# Substitutions in a nanobody designed against an actinomycete glutathione S-transferase

The target was a glutathione S-transferase from Actinomycetes, possibly a single domain of it. The binding site spanned helices, strands and loops, and combined acidic side chains with a largely aromatic patch.

Target sequence: MSRIYHLAEPADWAAAQRSGAYRISTRGRSLEDEGFIHASDEHQWPVVRRSFYADVAGDLLLLEIDPDLLSHQVIREVGNPETGEEFPHIYGPITPGAVVAVRTIRAPHDGVGQPAAPVG

Starting binder, a 120-residue nanobody (VHH): QWQLVESGGGLVQAGGSLRLSCTASGFPIKHYSQAWYRQTAGNEREWVAFISPGGKTNYAKSVKGRFTISRDNAKNTVYLQMNSLKPEDTAVYYCATAYNFYGFISPLHWGQGTPVTVSS

This is the structural model for those sequences.
Amino acid sequence: MSRIYHLAEPADWAAAQRSGAYRISTRGRSLEDEGFIHASDEHQWPVVRRSFYADVAGDLLLLEIDPDLLSHQVIREVGNPETGEEFPHIYGPITPGAVVAVRTIRAPHDGVGQPAAPVG
Amino acid sequence: QWQLVESGGGLVQAGGSLRLSCTASGFPIKHYSQAWYRQTAGNEREWVAFISPGGKTNYAKSVKGRFTISRDNAKNTVYLQMNSLKPEDTAVYYCATAYNFYGFISPLHWGQGTPVTVSS
Repeated sequence: MSRIYHLAEPADWAAAQRSGAYRISTRGRSLEDEGFIHASDEHQWPVVRRSFYADVAGDLLLLEIDPDLLSHQVIREVGNPETGEEFPHIYGPITPGAVVAVRTIRAPHDGVGQPAAPVG
Repeated sequence: QWQLVESGGGLVQAGGSLRLSCTASGFPIKHYSQAWYRQTAGNEREWVAFISPGGKTNYAKSVKGRFTISRDNAKNTVYLQMNSLKPEDTAVYYCATAYNFYGFISPLHWGQGTPVTVSS
């Protein structure tokens, strides 16, 4: 199964490692509120970062998740009607053991006012 | 072309029940959130209920505990079971297909509506 990704605030990830369950769906929204945790394919997480995390002052963690290690269904839903692009949704908490890599994503997250980066 | 056709509306006495159906054609609903809205004359459409592709439901406070949204993806159909109906539930009921981008749910397509009248 292809890996899926989730942008986490460091305090939330640390709490999940202690409790055994990560329950944040997206910024400001819990698993209980949404009914699932929002996730992304590899190519999708940069647009999610710019769209929903632009004003986060601190660093983020990019959690790389093996869906085969999750205890709950991953169901895909259209999130971009222009392209028909679907995003993976995790219908339960993420156990830390399903996270196979963690990468720090340095602030700022908005890209606005920054010089264009080389393609590649 | 995308079509949504509501049915099941009508006249019912207060305390009664109705079951609305919404059948989609031209696209499969399995990758989309579905919602019911209602509208009284001179007012904006009011959200009533929502269901995600994986079956997560949410309800407006005024209908919670009385209305149940459900979906049958194989029949390309969404239902609204309305119990304990009150005169204030009188409205034209609209089915909508929506996309969900990180918790922001936006209607893409609307049905033509089915009128419901609840008499005292």

Residues are numbered sequentially along each chain, not by an antibody scheme. The binder's CDR1 loop lay against the target strand bearing Glu77 and Val78, CDR2 reached target Gly35 and Tyr91, and CDR3 covered target His38, Val48, Phe52 and Phe87. All structures and binding outcomes here were computed, and none was measured. Each trial was built on, and compared with, the best design so far, termed the template.

## Trial 1: G54I and F104S

Predicted binding to the target, given G54I and F104S, dropped sharply. In the template, the backbone of binder Gly54 hydrogen-bonded to target Tyr91, and binder Phe104 rested against target Phe52. The variant could not be placed reliably. Isoleucine may have strained the CDR2 turn, or serine may have left Phe52 uncovered.

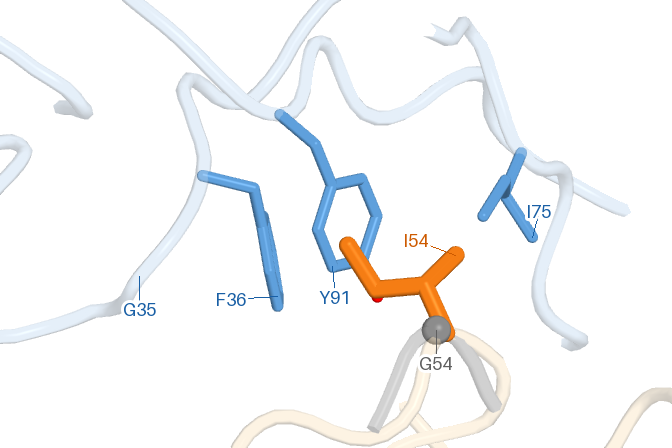
G54I overlaid on the template pose near target Ile75 and Tyr91, with the old residue gray, the new one orange and target residues blue. These views use one predicted model apiece and draw its polar contacts as dashes; the discussion ignores those that don't recur across predictions.

## Trial 2: Y102T and F104Y

The Y102T/F104Y variant's modelled grip was much looser than before. Binder Tyr102 had nestled among target Thr26, His38, Val48, Phe52 and Phe87, hydrogen-bonding to Ser40 and the Ala39 backbone. No dependable pose emerged, but threonine was probably too short to span this pocket. The hydroxyl added at binder position 104, beside target Phe52, could not be judged separately.

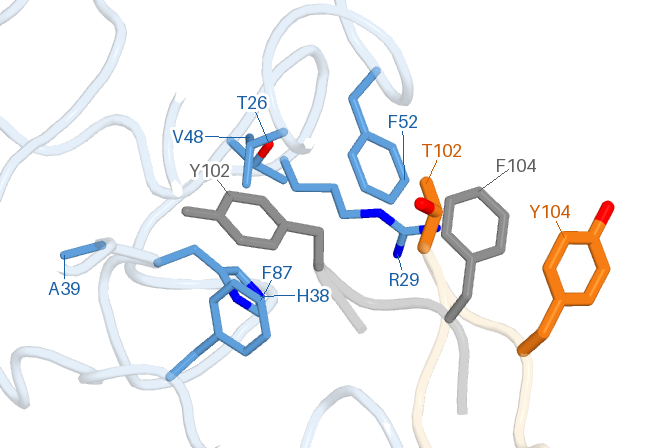
Y102T and F104Y overlaid on the template pose near target His38, Phe52 and Phe87.

## Trial 3: S33A and Y102R

With S33A and Y102R on the binder, computed affinity decreased greatly, and the new contacts were uncertain. Binder Ser33 had bonded to target Glu77 through both backbone and hydroxyl, and alanine lacked that hydroxyl. Arginine replaced the binder's Tyr102 ring with a flexible, charged chain, plausibly a poor match for target Val48 and Phe52.

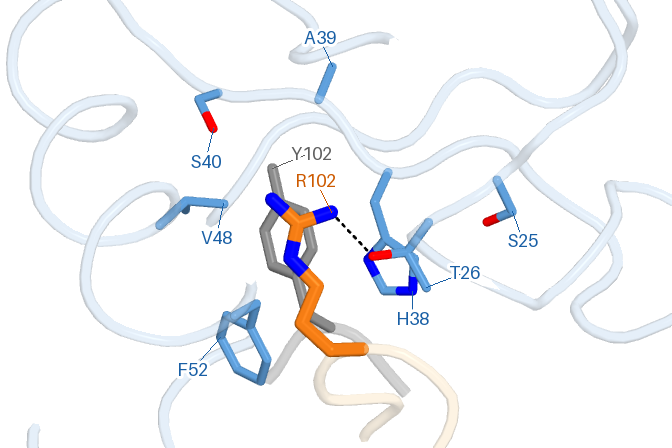
Y102R with target Thr26, His38, Ser40 and Phe52.

## Trial 4: Y32V and Y99Q

With Y32V and Y99Q, predicted binding weakened markedly. Both binder tyrosines had leaned on target Val78, and Tyr99 had also covered target Gly79 and Pro81. The variant's position was unresolved. A smaller valine and a polar glutamine presumably offered this stretch less nonpolar surface than the rings had.

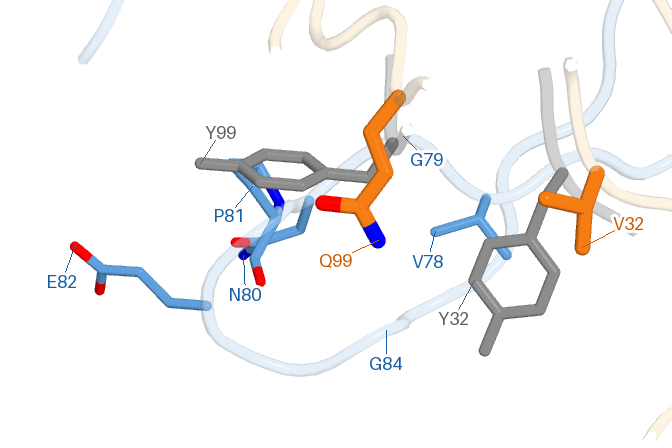
Y32V and Y99Q with target Val78, Gly79 and Pro81.

## Trial 5: Y99W and G103N

Modelled binding after Y99W and G103N deteriorated severely, leaving no trustworthy complex. Binder Tyr99 had lain along target Val78, Gly79 and Pro81, while binder Gly103 had only grazed target Arg29, Glu34 and His38. The larger indole may have fitted poorly, or CDR3 may have needed glycine's small size and backbone freedom.

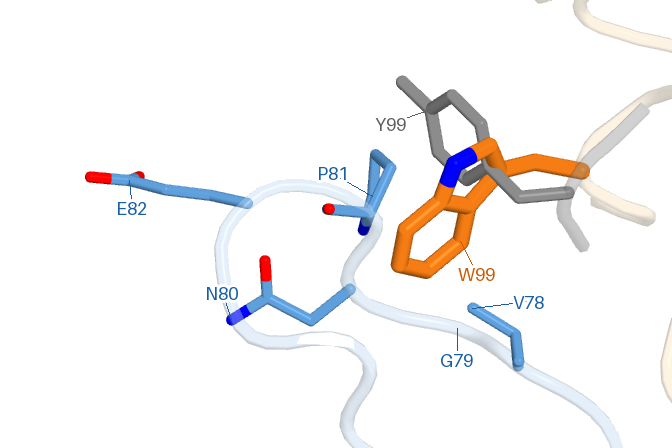
Y99W overlaid on the template pose near target Val78, Gly79 and Pro81.

## Trial 6: S33D and P53L

Predicted binding, given S33D and P53L, fell steeply. Binder Ser33 and Pro53 had both engaged target Glu77, by hydrogen bonding and packing respectively. Although the new geometry was uncertain, aspartate would be expected to repel that glutamate, and leucine may have disturbed a turn shaped by proline.

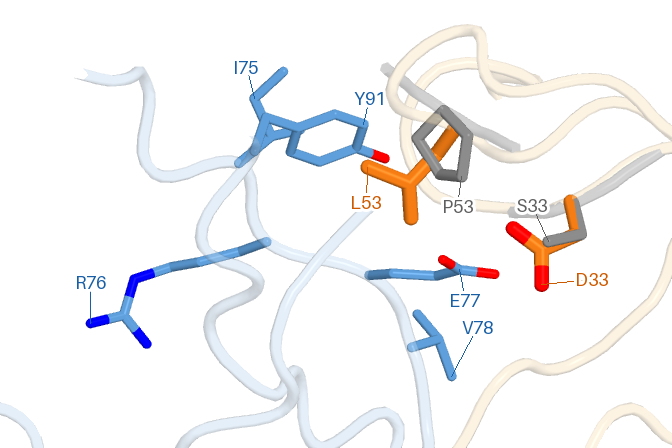
S33D and P53L overlaid on the template pose near target Ile75 and Glu77.

## Trial 7: F101L and Y102R

The F101L/Y102R variant's computed grip was far looser than the template's, and it had no well-defined pose. Binder Phe101 had contacted target Phe52, Gly79 and Phe87, sharing both phenylalanines with binder Tyr102. Removing the adjacent rings probably dismantled this aromatic cluster, although leucine's own effect remained unknown because it came with arginine.

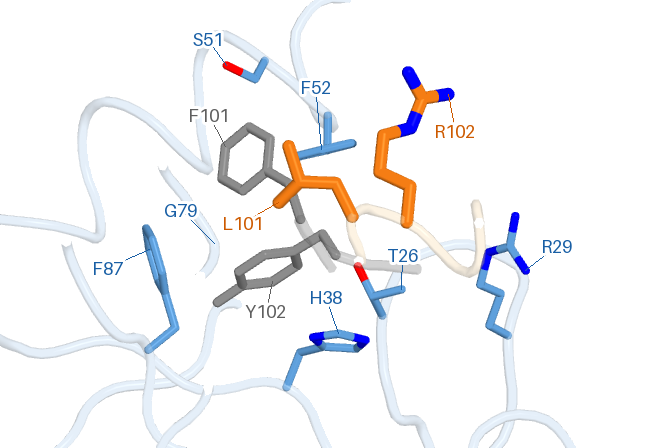
F101L and Y102R overlaid on the template pose near target His38, Phe52 and Phe87.

## Trial 8: K56H and S106T

With K56H and S106T on the binder, predicted affinity increased relative to the template. Binder His56 sat against target Glu34 and Gly35, as lysine had, and neither serine nor threonine at binder position 106 made a persistent contact. Elsewhere, binder Asn100 gained a hydrogen bond to target Glu34 and lost its backbone bond to target Val78.

The compact imidazole may have suited this surface, or the branched threonine may have steadied CDR3, but the contacts did not clearly explain the gain. Both substitutions were carried into the new template.

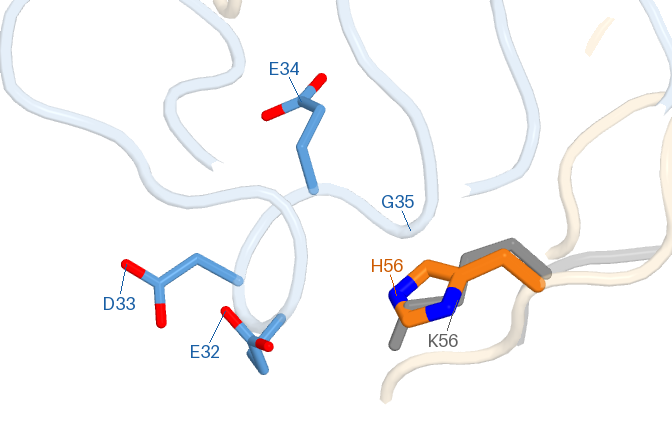
K56H with target Asp33, Glu34 and Gly35.

## Trial 9: Y102L and G103W

With Y102L and G103W, modelled binding weakened greatly, and no reliable arrangement was found. Leucine kept binder position 102 hydrophobic but could not reproduce tyrosine's hydrogen bond to the target Ala39 backbone. Tryptophan may also have crowded target Arg29, Glu34 and His38, which binder Gly103 had merely brushed.

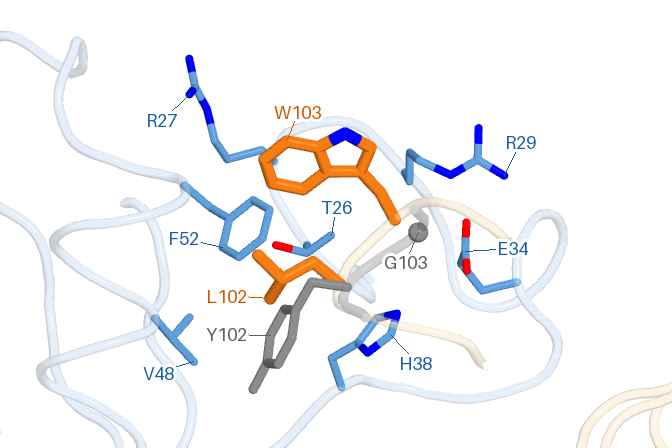
Y102L and G103W with target Arg29, Glu34, His38 and Phe52.

## Trial 10: G54M and L108N

Predicted binding after G54M and L108N deteriorated sharply. Binder Gly54 had bonded through its backbone to target Tyr91, and binder Leu108 had touched target Pro81. The replacements' contacts could not be established. As with isoleucine earlier, a side chain at position 54 may have distorted the turn, while polar asparagine was probably a poorer partner for proline.

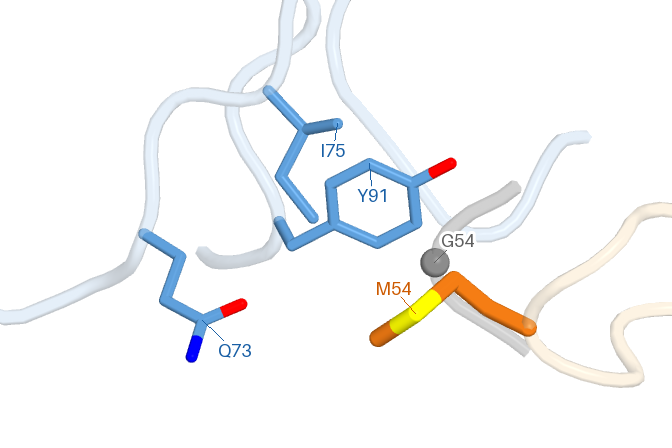
G54M with target Gln73, Ile75 and Tyr91.

## Trial 11: S33H and S52M

Computed binding, given S33H and S52M, stayed about level. Binder His33 kept a side-chain hydrogen bond to target Glu77 and added packing against target Phe36, but lacked serine's backbone bond. Binder Met52 traded serine's hydrogen bond to target Tyr91 for packing across target Glu34, Gly35, Phe36 and Tyr91.

Nearby, binder Pro53 reached target Ile75, and binder His56 left target Glu34 to touch Tyr91 and bond to the Gly35 backbone. Binder His31 and Tyr32, however, both lost their hold on target Val78. Gains around CDR2 apparently offset losses in CDR1, and neither substitution was retained.

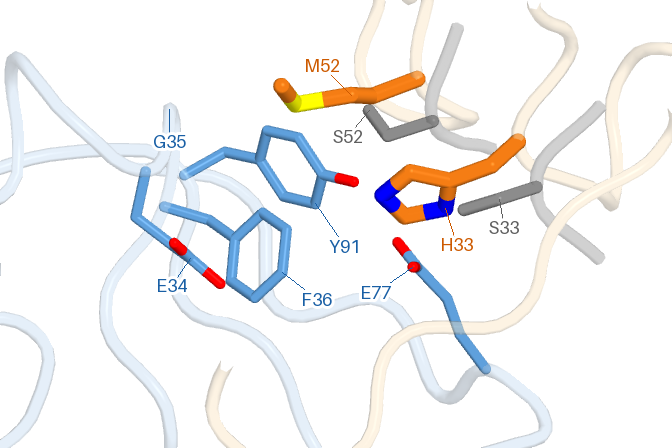
S33H and S52M with target Phe36, Glu77 and Tyr91.

## Trial 12: Y102F and G103R

The Y102F/G103R variant's predicted grip was much looser than before, with no settled pose. Phenylalanine preserved the ring of binder Tyr102 but removed the hydroxyl, the likely partner of the target Ala39 backbone. Arginine added bulk and positive charge where binder Gly103 had skimmed target Arg29, Glu34 and His38. Either change could have been responsible, so the hydroxyl's value was not isolated.

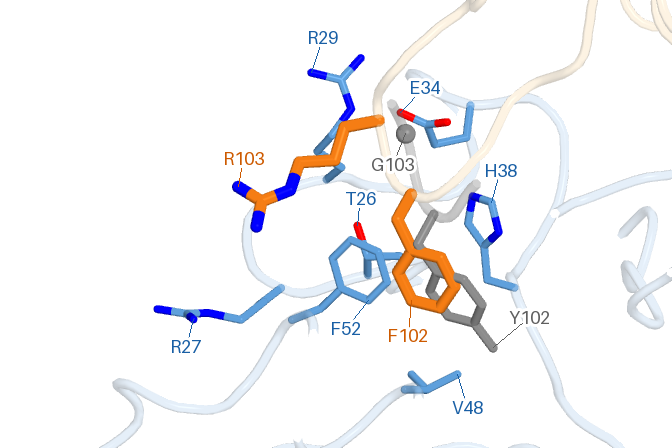
Y102F and G103R with target Arg29, Glu34, His38 and Phe52.

## Trial 13: N100R and L108V

With N100R and L108V on the binder, computed affinity decreased steeply. Binder Asn100 had hydrogen-bonded to target Glu34, and binder Leu108 had rested on target Pro81. Arginine can pair with glutamate, but no credible complex supported such a pairing here. It may have been too long for the space, or valine too short to reach the proline.

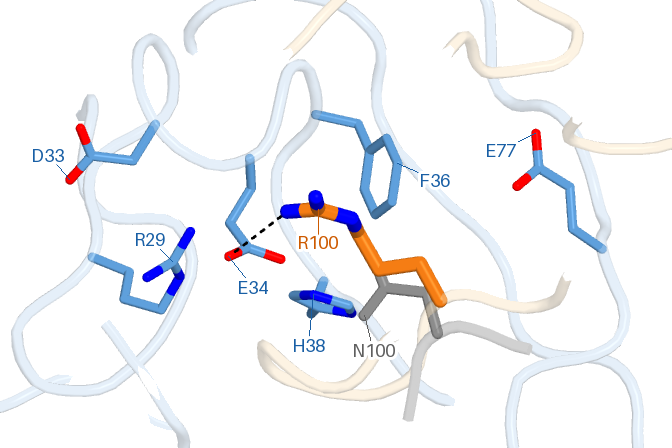
N100R with target Glu34, Phe36, His38 and Glu77.

## Trial 14: Y99F and Y102K

With Y99F and Y102K, predicted binding weakened severely, and the binder's placement became uncertain. Phenylalanine could in principle have preserved the packing of binder Tyr99 against target Val78 and Pro81. The likelier cause was therefore lysine, which put a charge where the binder's Tyr102 ring had met target Val48, Phe52 and Phe87, though it was not tested alone.

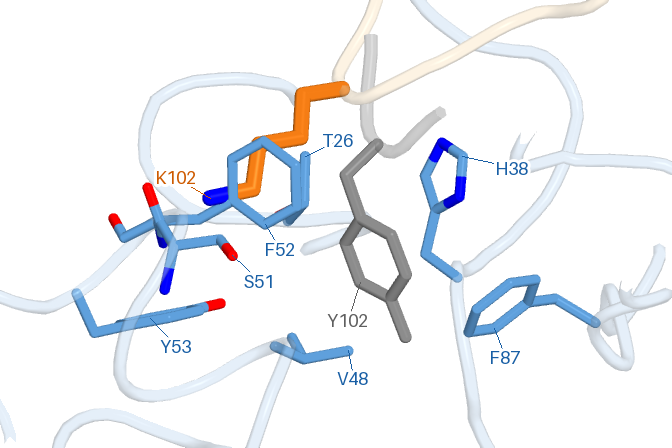
Y102K overlaid on the template pose near target Val48, Phe52 and Phe87.

## Trial 15: P53Y and Y102Q

Modelled binding after P53Y and Y102Q deteriorated greatly, and no new contacts could be assigned. Glutamine could form hydrogen bonds but lacked the flat face that binder Tyr102 had presented to the target pocket. Replacing binder Pro53, which had abutted target Glu77, with a bulky tyrosine may also have reshaped CDR2.

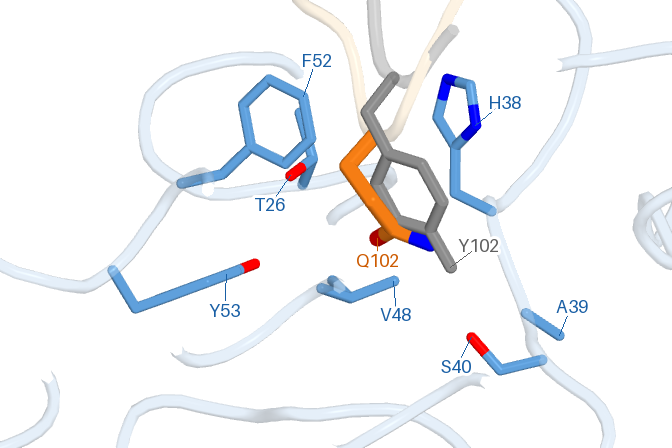
Y102Q with target His38, Ala39, Ser40 and Phe52.

## Trial 16: P28T and H31N

Predicted binding, given P28T and H31N, rose. Binder Asn31 kept the backbone-to-backbone hydrogen bond that histidine had made with target Val78, added a bond to the target Arg76 backbone, and lay against target Glu86. Binder position 28 made no lasting contact before or after, and binder Asn100 lost its bond to target Glu34.

Asparagine's short amide is well suited to bonding with exposed backbone and may have secured CDR1 to the target strand. An indirect contribution from threonine could not be excluded. Both substitutions entered the template.

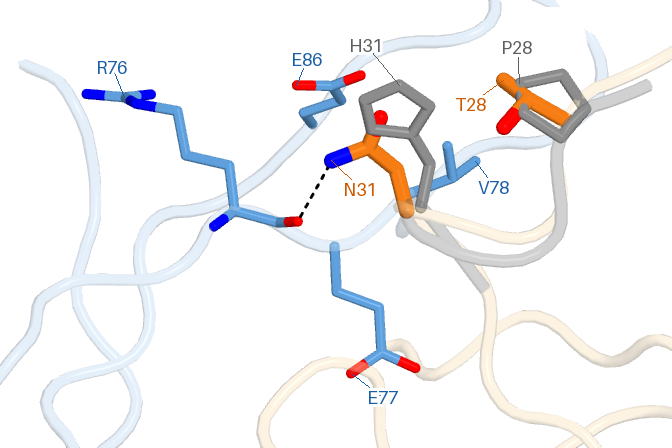
P28T and H31N with target Arg76, Val78 and Glu86.

## Trial 17: P53Y and G54E

The P53Y/G54E variant's computed grip was far looser than the template's, and its pose could not be trusted. Binder Pro53 had pressed against target Glu77, and the binder Gly54 backbone had bonded to target Tyr91. Losing both proline and glycine probably altered the turn, and the new glutamate may have been repelled by target Glu77.

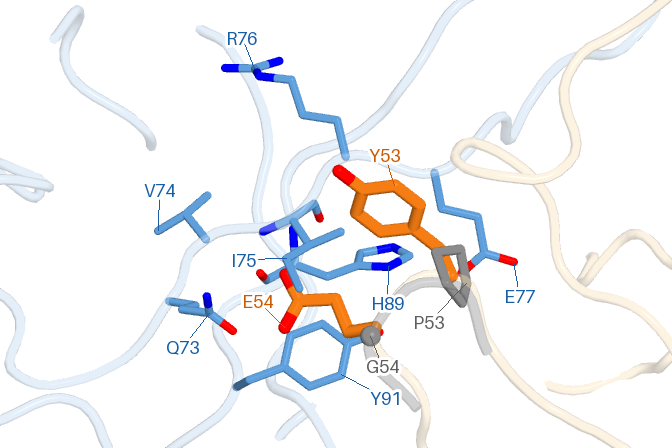
P53Y and G54E overlaid on the template pose near target Ile75, Glu77 and Tyr91.

## The resulting design

The best design overall carried P28T, H31N, K56H and S106T. It was predicted to bind far better than the starting nanobody, and its interface was modelled with confidence. The backbone of binder Gly103 now hydrogen-bonded to target His38, while binder Asn100 and Leu108 were no longer among the steady contacts.

Final sequence: QWQLVESGGGLVQAGGSLRLSCTASGFTIKNYSQAWYRQTAGNEREWVAFISPGGHTNYAKSVKGRFTISRDNAKNTVYLQMNSLKPEDTAVYYCATAYNFYGFITPLHWGQGTPVTVSS

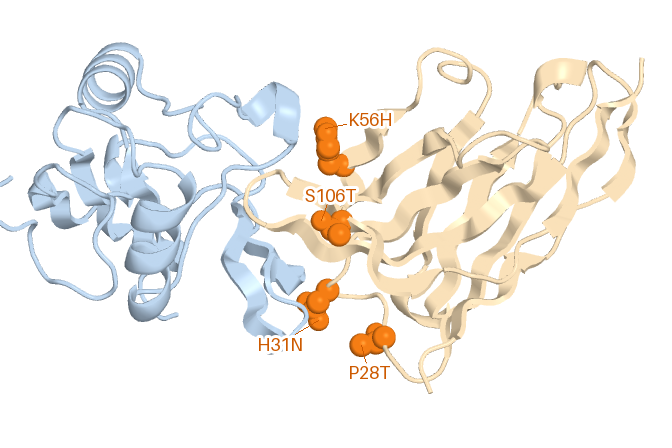
The whole final complex, with the target pale blue, the binder pale orange and side chains differing from the start as orange spheres.

## What the predictions favored

Because substitutions always came in pairs, preferences at single positions remained inferences. The predictions favored an aromatic CDR3, with binder Phe101, Tyr102 and Phe104 gathered around target Phe52, and binder Tyr99 covering target Val78 to Pro81. Tyr102 combined a ring for the hydrophobic pocket with hydrogen bonds to target Ala39 and Ser40, and every variant lacking it was predicted to bind far worse.

Along the target's Arg76 to Val78 strand, the predictions favored a short amide at binder position 31, an aromatic ring at 32 and a hydrogen-bond donor at 33, either serine or, alongside Met52, histidine. In CDR2, they favored histidine at 56 against target Glu34 and Gly35. The threonines at binder positions 28 and 106 accompanied the predicted gains without steadily touching the target.

The changes to avoid, by these predictions, were stripping rings from CDR3, placing charge in the aromatic pocket, bringing acidic side chains near target Glu77, and replacing binder Pro53, Gly54 or Gly103 with larger residues.